Researcher: The target is the putative protein adenylyltransferase MJ1379: MKTLSEIKEILRKHKKILKDKYKVKSIALFGSYARGEQTEESDIDIMVEFDENNYPSFSEYLELIEYLEKILGLKVDLITKKSIHNPYVKKSIEEDLIYV

The starting binder is a nanobody: QVQLVESGGGLVQPGGSLRLSCAASGFPAEVASYNNMGWFRQAPGQGLEAVAAILGGGGETYYADSVKGRFTISRDNSKNTLYLQMNSLRAEDTAVYYCAATNGLRQVTASRADYWGQGTLVTVSS

Folding the sequences together gives this model.
Amino acid sequence: MKTLSEIKEILRKHKKILKDKYKVKSIALFGSYARGEQTEESDIDIMVEFDENNYPSFSEYLELIEYLEKILGLKVDLITKKSIHNPYVKKSIEEDLIYV
Amino acid sequence: QVQLVESGGGLVQPGGSLRLSCAASGFPAEVASYNNMGWFRQAPGQGLEAVAAILGGGGETYYADSVKGRFTISRDNSKNTLYLQMNSLRAEDTAVYYCAATNGLRQVTASRADYWGQGTLVTVSS
């Protein structure tokens, strides 16, 4: 089971690829990994932001998920900042956010 | 338990339109406000292709390049129903169309969807 520090280091090492190939403007962790409450069965919760005028295609978005799962060795629950509309879900996510 | 039932498929001429519906049932109301749903299709002898996704209970949409500008995904959370409006249909759009959903924030992909419908056939004949 990876720690928050290990996850952050992996993401830092790959940040240029995330930006250049997958158009990621910012990347943050939330949920159980951010709170230190993860189990062996936990998926890792990641929020990404894209530039409003430089969004990935659907195929690029799906490839980003696969790429993150590959480099982390974990199942990834990827959300975008834009997709959060429910104010209670938004508040809960924002309370945990750890930017990489 | 959770069921997804597609409808609206049929035979249509090239250039025509169809609207697919996917009635979802059995989801807790809170999940339906933020889960992810999508449409996939499988042409005869082909693999499964992701067509469109609607994320975060309706906040964000994605489309395959092959359908962008012609298809519109939407959902009505009060009716727990997903839609695909298909305009300017082409012969290559002929396929069985499947509705898919997740229980939570997980992205709706072919390998990660929690629920699938049985499919509805769309035939675009010249």

How does it sit?

Modeller: Every structure and binding outcome here comes from computation, not experiment. Numbering runs sequentially along each chain, without an antibody scheme.

The binder's Ala50, Ala53, Leu55 and Tyr62 cover target Phe58 and Tyr61, while Glu60 in CDR2 hydrogen-bonds to target Thr80. CDR1 meets target Asn86 and Val89. In CDR3, Leu105 rests against target Phe30 and Ile79, Gln107 reaches the backbone of target Leu78, and Arg106 and Arg112 pair with target Asp43 and Asp77.

Researcher: Does Gly56→Tyr in the binder's CDR2 weaken or strengthen binding?

Modeller: It greatly weakens predicted binding. Glycine only brushes target Ser83, and the mutant has no reliable placement. The loop may need glycine's small size or flexibility.

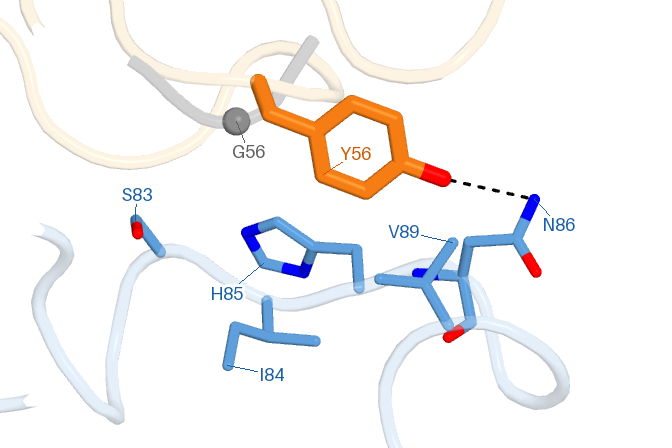
Gly56→Tyr near target Ser83 and His85, with the old side chain gray, the new one orange and target residues blue. Here and below, any dashes link polar atoms that lie close in one sampled model; the text counts only contacts that most of the models share.

Researcher: Would you keep or drop Asn36→Ser in CDR1?

Modeller: Either way; predicted binding hardly shifts, so the parent stays. Neither residue steadily touches the target. Elsewhere, binder Leu105 leaves target Ile79 and binder Arg106 loses its salt bridge to target Asp43, at little apparent cost.

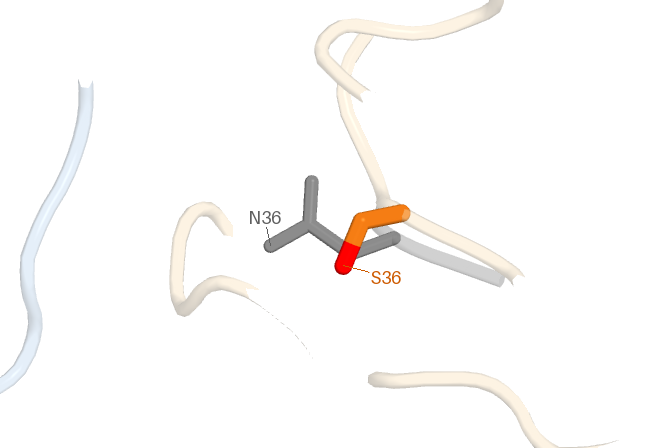
Asn36→Ser, with no target residue close enough to draw.

Researcher: Does Gln107→Leu in CDR3 bring stronger binding than the parent's?

Modeller: No, modelled binding weakens. Glutamine lies against target Tyr61 and Ile65, hydrogen-bonding to Tyr61 and the Leu78 backbone. Leucine's side chain cannot make such bonds, a plausible cause, though the mutant's placement is uncertain.

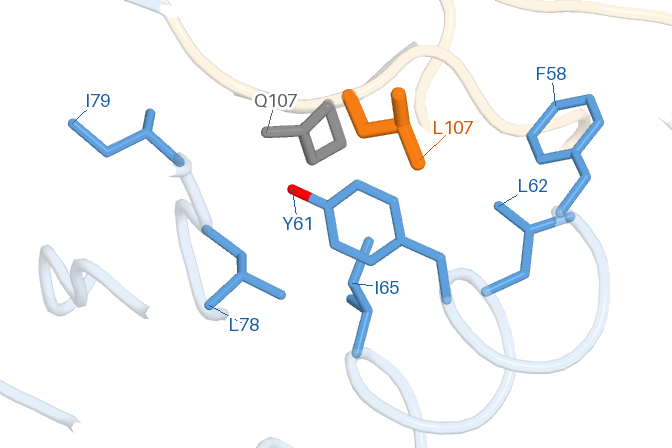
Gln107→Leu near target Tyr61, Ile65 and Leu78.

Researcher: Would Gly58→Asp in CDR2 compromise the binder's hold?

Modeller: Yes, severely, in the prediction. Glycine grazes target His85, and no dependable binding arrangement emerges with aspartate. Perhaps this stretch of loop cannot accommodate the added bulk or charge.

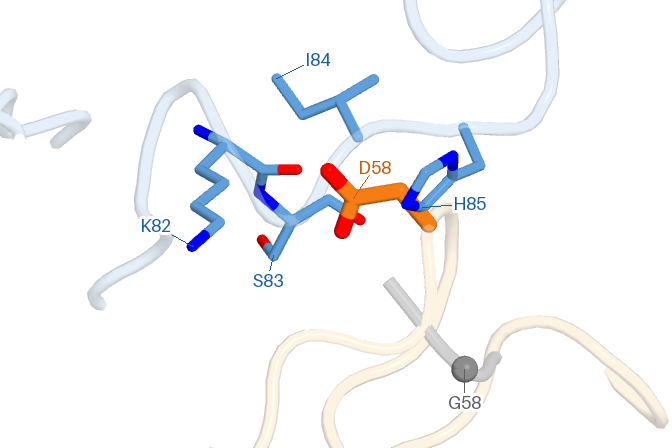
Gly58→Asp laid onto the parent's pose, near target Lys82, Ser83 and His85.

Researcher: Should Glu60→Trp in CDR2 be considered a downgrade?

Modeller: Yes, a large predicted downgrade. Glutamate hydrogen-bonds to target Thr80 and nestles against Lys82 and Ser83. The mutant cannot be placed with confidence; a bulky ring probably suits this polar site poorly.

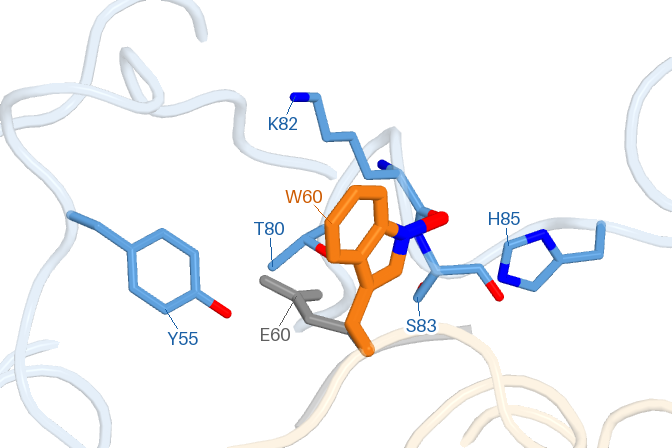
Glu60→Trp near target Thr80, Lys82 and Ser83.

Researcher: Does Gln107→Ser weaken or strengthen binding?

Modeller: It strengthens predicted binding, and this mutant becomes the parent. Serine gives up glutamine's contacts with target Tyr61 and Ile65 but keeps a hydrogen bond to the Leu78 backbone. Taken with the leucine result, this suggests that a small polar residue fits best beside that strand.

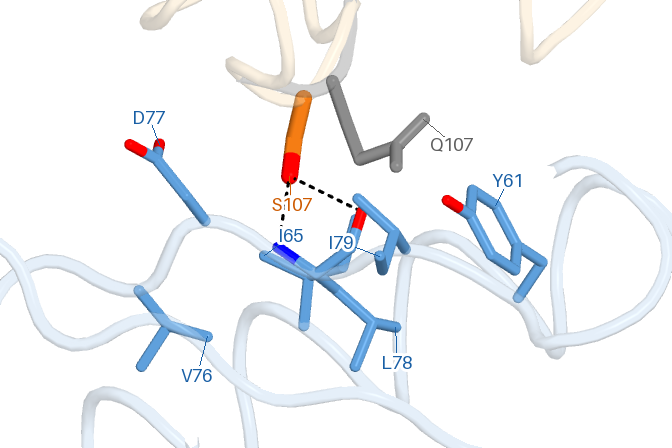
Gln107→Ser near target Tyr61, Ile65 and Leu78.

Researcher: Would you keep or drop Val108→Pro in CDR3?

Modeller: Drop it; computed binding suffers. Valine skims target Leu62, proline skims that residue and Phe58, and binder Ser107 gains contact with target Tyr61. These contacts don't explain the loss, though proline may constrain the loop unfavorably.

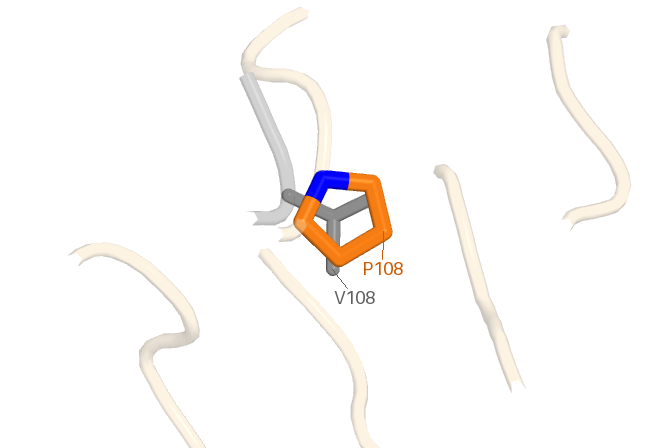
Val108→Pro, with no target residue near enough to show.

Researcher: Does Leu105→Tyr in CDR3 bring stronger binding?

Modeller: No, predicted binding roughly matches the parent's, so leucine stays. Both side chains rest on target Phe30 and Ile79, suggesting that this hydrophobic patch accepts either an aliphatic or an aromatic partner.

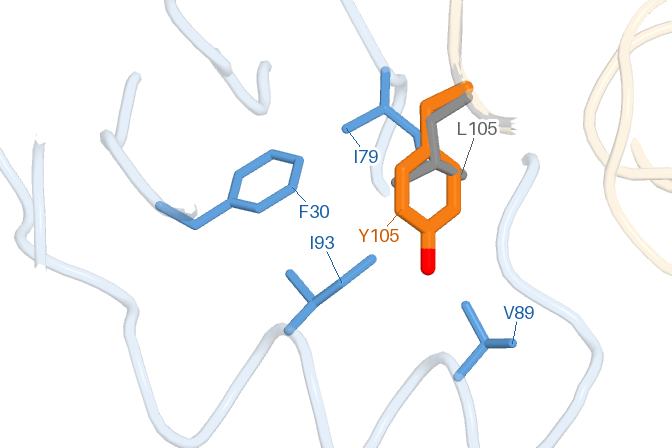
Leu105→Tyr near target Phe30, Ile79, Val89 and Ile93.

Researcher: Would Ser107→Tyr compromise the hold?

Modeller: Yes, it is expected to loosen drastically. Serine bonds to the backbone of target Leu78, whereas the mutant finds no convincing position. Tyrosine also has a hydroxyl, so size is the likelier problem.

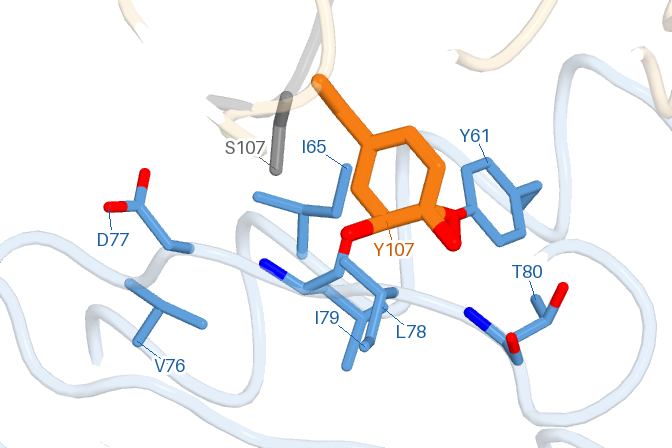
Ser107→Tyr near target Tyr61, Asp77 and Leu78.

Researcher: Is Arg106→Ile in CDR3 a downgrade from the parent?

Modeller: Yes, a steep one in the model. Arginine forms a salt bridge with target Asp43 and leans on Asp77; with isoleucine, the complex is uncertain. A branched hydrophobic residue probably suits this acidic patch badly. The bridge alone may not explain it, since Asn36→Ser loses that without evident harm.

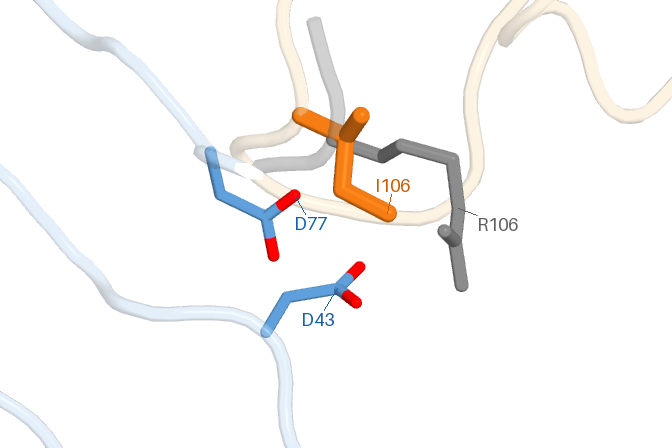
Arg106→Ile near target Asp43 and Asp77.

Researcher: Does Glu60→Asn weaken or strengthen binding?

Modeller: It sharply weakens predicted binding. In this parent, glutamate hydrogen-bonds to target Tyr55 and Thr80. Asparagine loses both, retaining only the packing against Lys82 and Ser83, perhaps because it is shorter and uncharged. A new backbone hydrogen bond between binder Tyr63 and target Phe58 does not compensate.

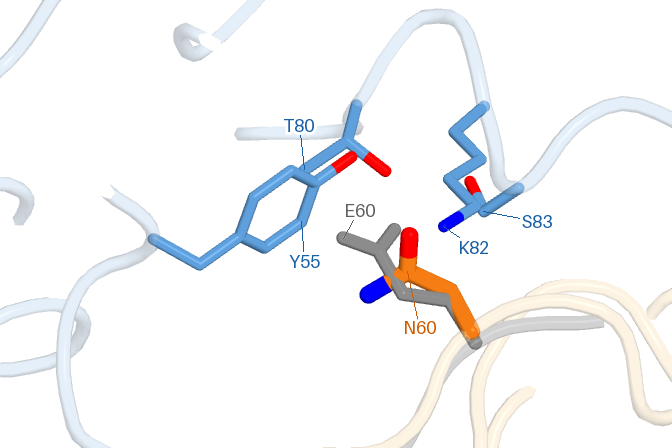
Glu60→Asn near target Tyr55, Thr80, Lys82 and Ser83.

Researcher: Would you keep or drop Arg112→Ile in CDR3?

Modeller: Drop it; modelled binding suffers. Arginine pairs with target Asp43 and Asp77 and lies along Lys75, while isoleucine only grazes Glu69 and Val76. Binder Gly56 gains a backbone hydrogen bond to target His85, but binder Arg106 comes near the like-charged target Lys75. Poorer charge matching is the probable cause.

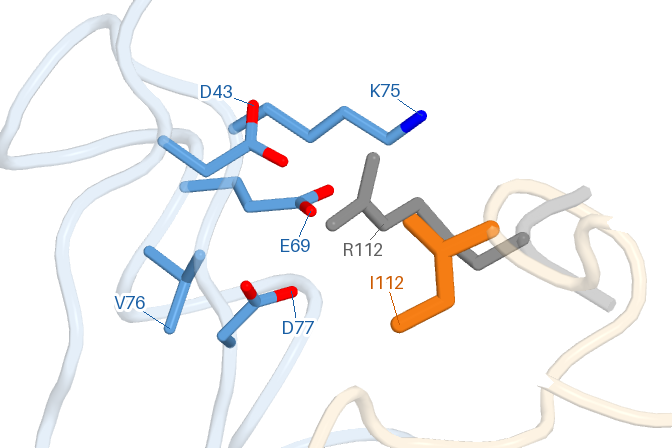
Arg112→Ile near target Asp43, Glu69, Lys75 and Asp77.

Researcher: Does Asn36→Ser bring stronger binding now that the parent carries Ser107?

Modeller: Yes, stronger binding is predicted, and this becomes the parent. Position 36 still makes no steady target contact, and the same contacts with target Ile79 and Asp43 disappear. This time, however, binder Ser107 gains packing against target Tyr61 and a backbone-to-backbone hydrogen bond with Leu78. The benefit seems indirect and dependent on Ser107.

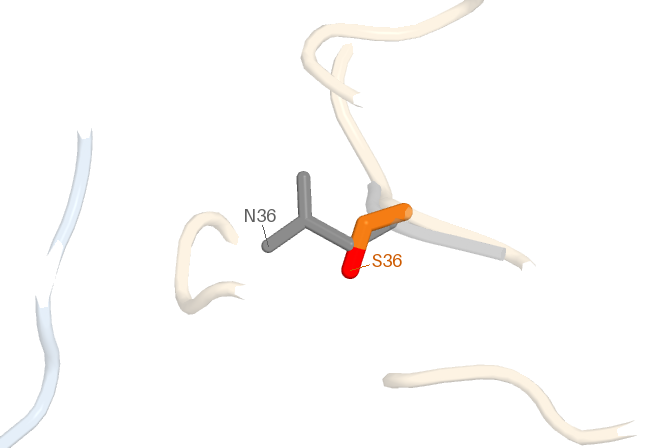
Asn36→Ser, with no target residue within drawing range.

Researcher: Would Glu60→Met compromise the hold?

Modeller: Yes, the predicted loss is large. Methionine still touches target Tyr55, Lys82 and Ser83, but the hydrogen bonds to Tyr55 and Thr80 vanish. Binder Arg112 also loses its links to target Glu69 and Val76. Similar length apparently cannot replace the carboxylate.

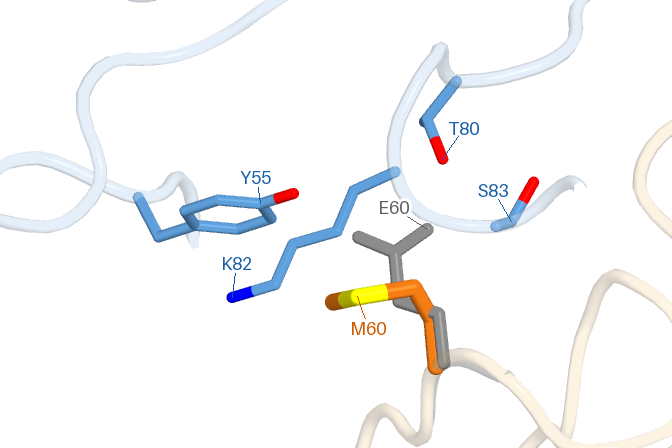
Glu60→Met near target Tyr55, Thr80, Lys82 and Ser83.

Researcher: Should Tyr62→Leu in CDR2 count as a downgrade?

Modeller: No, it is a predicted upgrade and becomes the parent. Leucine keeps tyrosine's contacts with target Tyr55, Phe58 and Tyr61, and the binder's framework Phe40 now reaches target Phe58. The smaller side chain may let the surfaces settle closer.

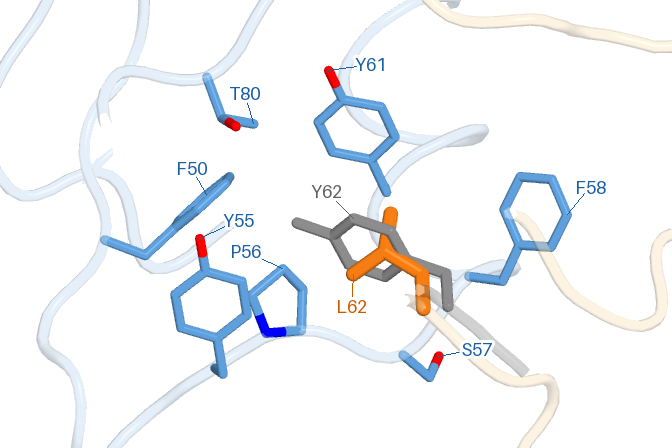
Tyr62→Leu near target Tyr55, Phe58 and Tyr61.

Researcher: Does Gly57→Ser in CDR2 weaken or strengthen binding?

Modeller: It weakens computed binding, so glycine stays. Both residues make only glancing contact with target His85, but binder Leu62 loses contact with target Tyr55, possibly through a change in loop shape.

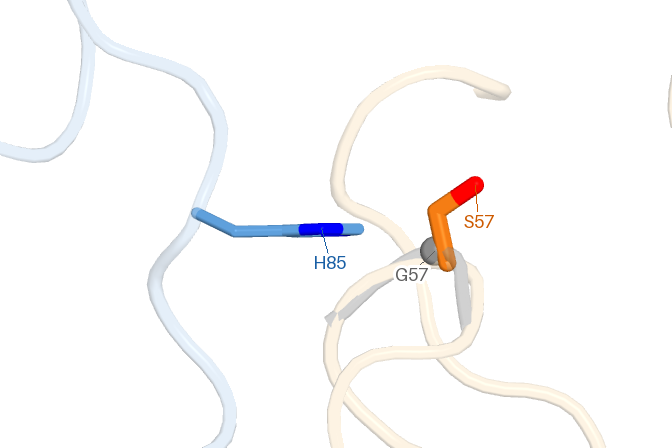
Gly57→Ser near target His85.

Researcher: Which design comes out best overall?

Modeller: The one combining Asn36→Ser, Tyr62→Leu and Gln107→Ser, predicted to bind far better than the start: QVQLVESGGGLVQPGGSLRLSCAASGFPAEVASYNSMGWFRQAPGQGLEAVAAILGGGGETLYADSVKGRFTISRDNSKNTLYLQMNSLRAEDTAVYYCAATNGLRSVTASRADYWGQGTLVTVSS

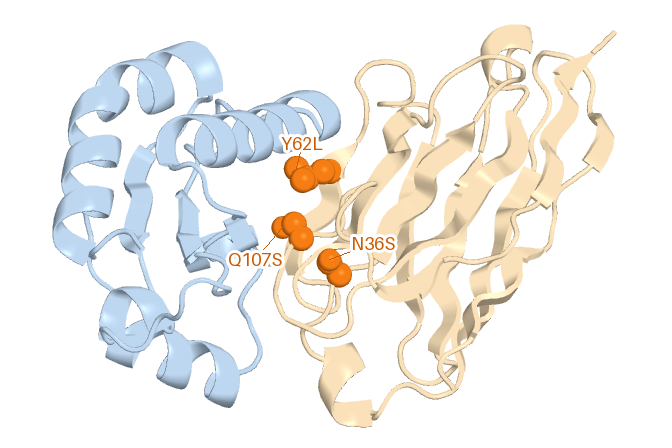
The final complex, with the target pale blue, the binder pale orange and side chains that differ from the start as orange spheres.

Researcher: What does this target want from a binder?

Modeller: The predictions favor hydrophobic cover over target Phe58 and Tyr61, with leucine preferred to tyrosine at binder position 62. They favor binder Glu60 bonding to target Tyr55 and Thr80, and arginines at binder positions 106 and 112 facing the acidic patch around target Asp77. Beside the backbone of target Leu78, they prefer the binder's small, polar Ser107, helped indirectly by Ser36. Binder position 105 tolerates leucine or tyrosine.

They disfavor giving up the binder's carboxylate at 60, swapping either arginine for isoleucine, placing leucine or tyrosine at 107 or proline at 108, and adding side chains to the glycines at 56 to 58.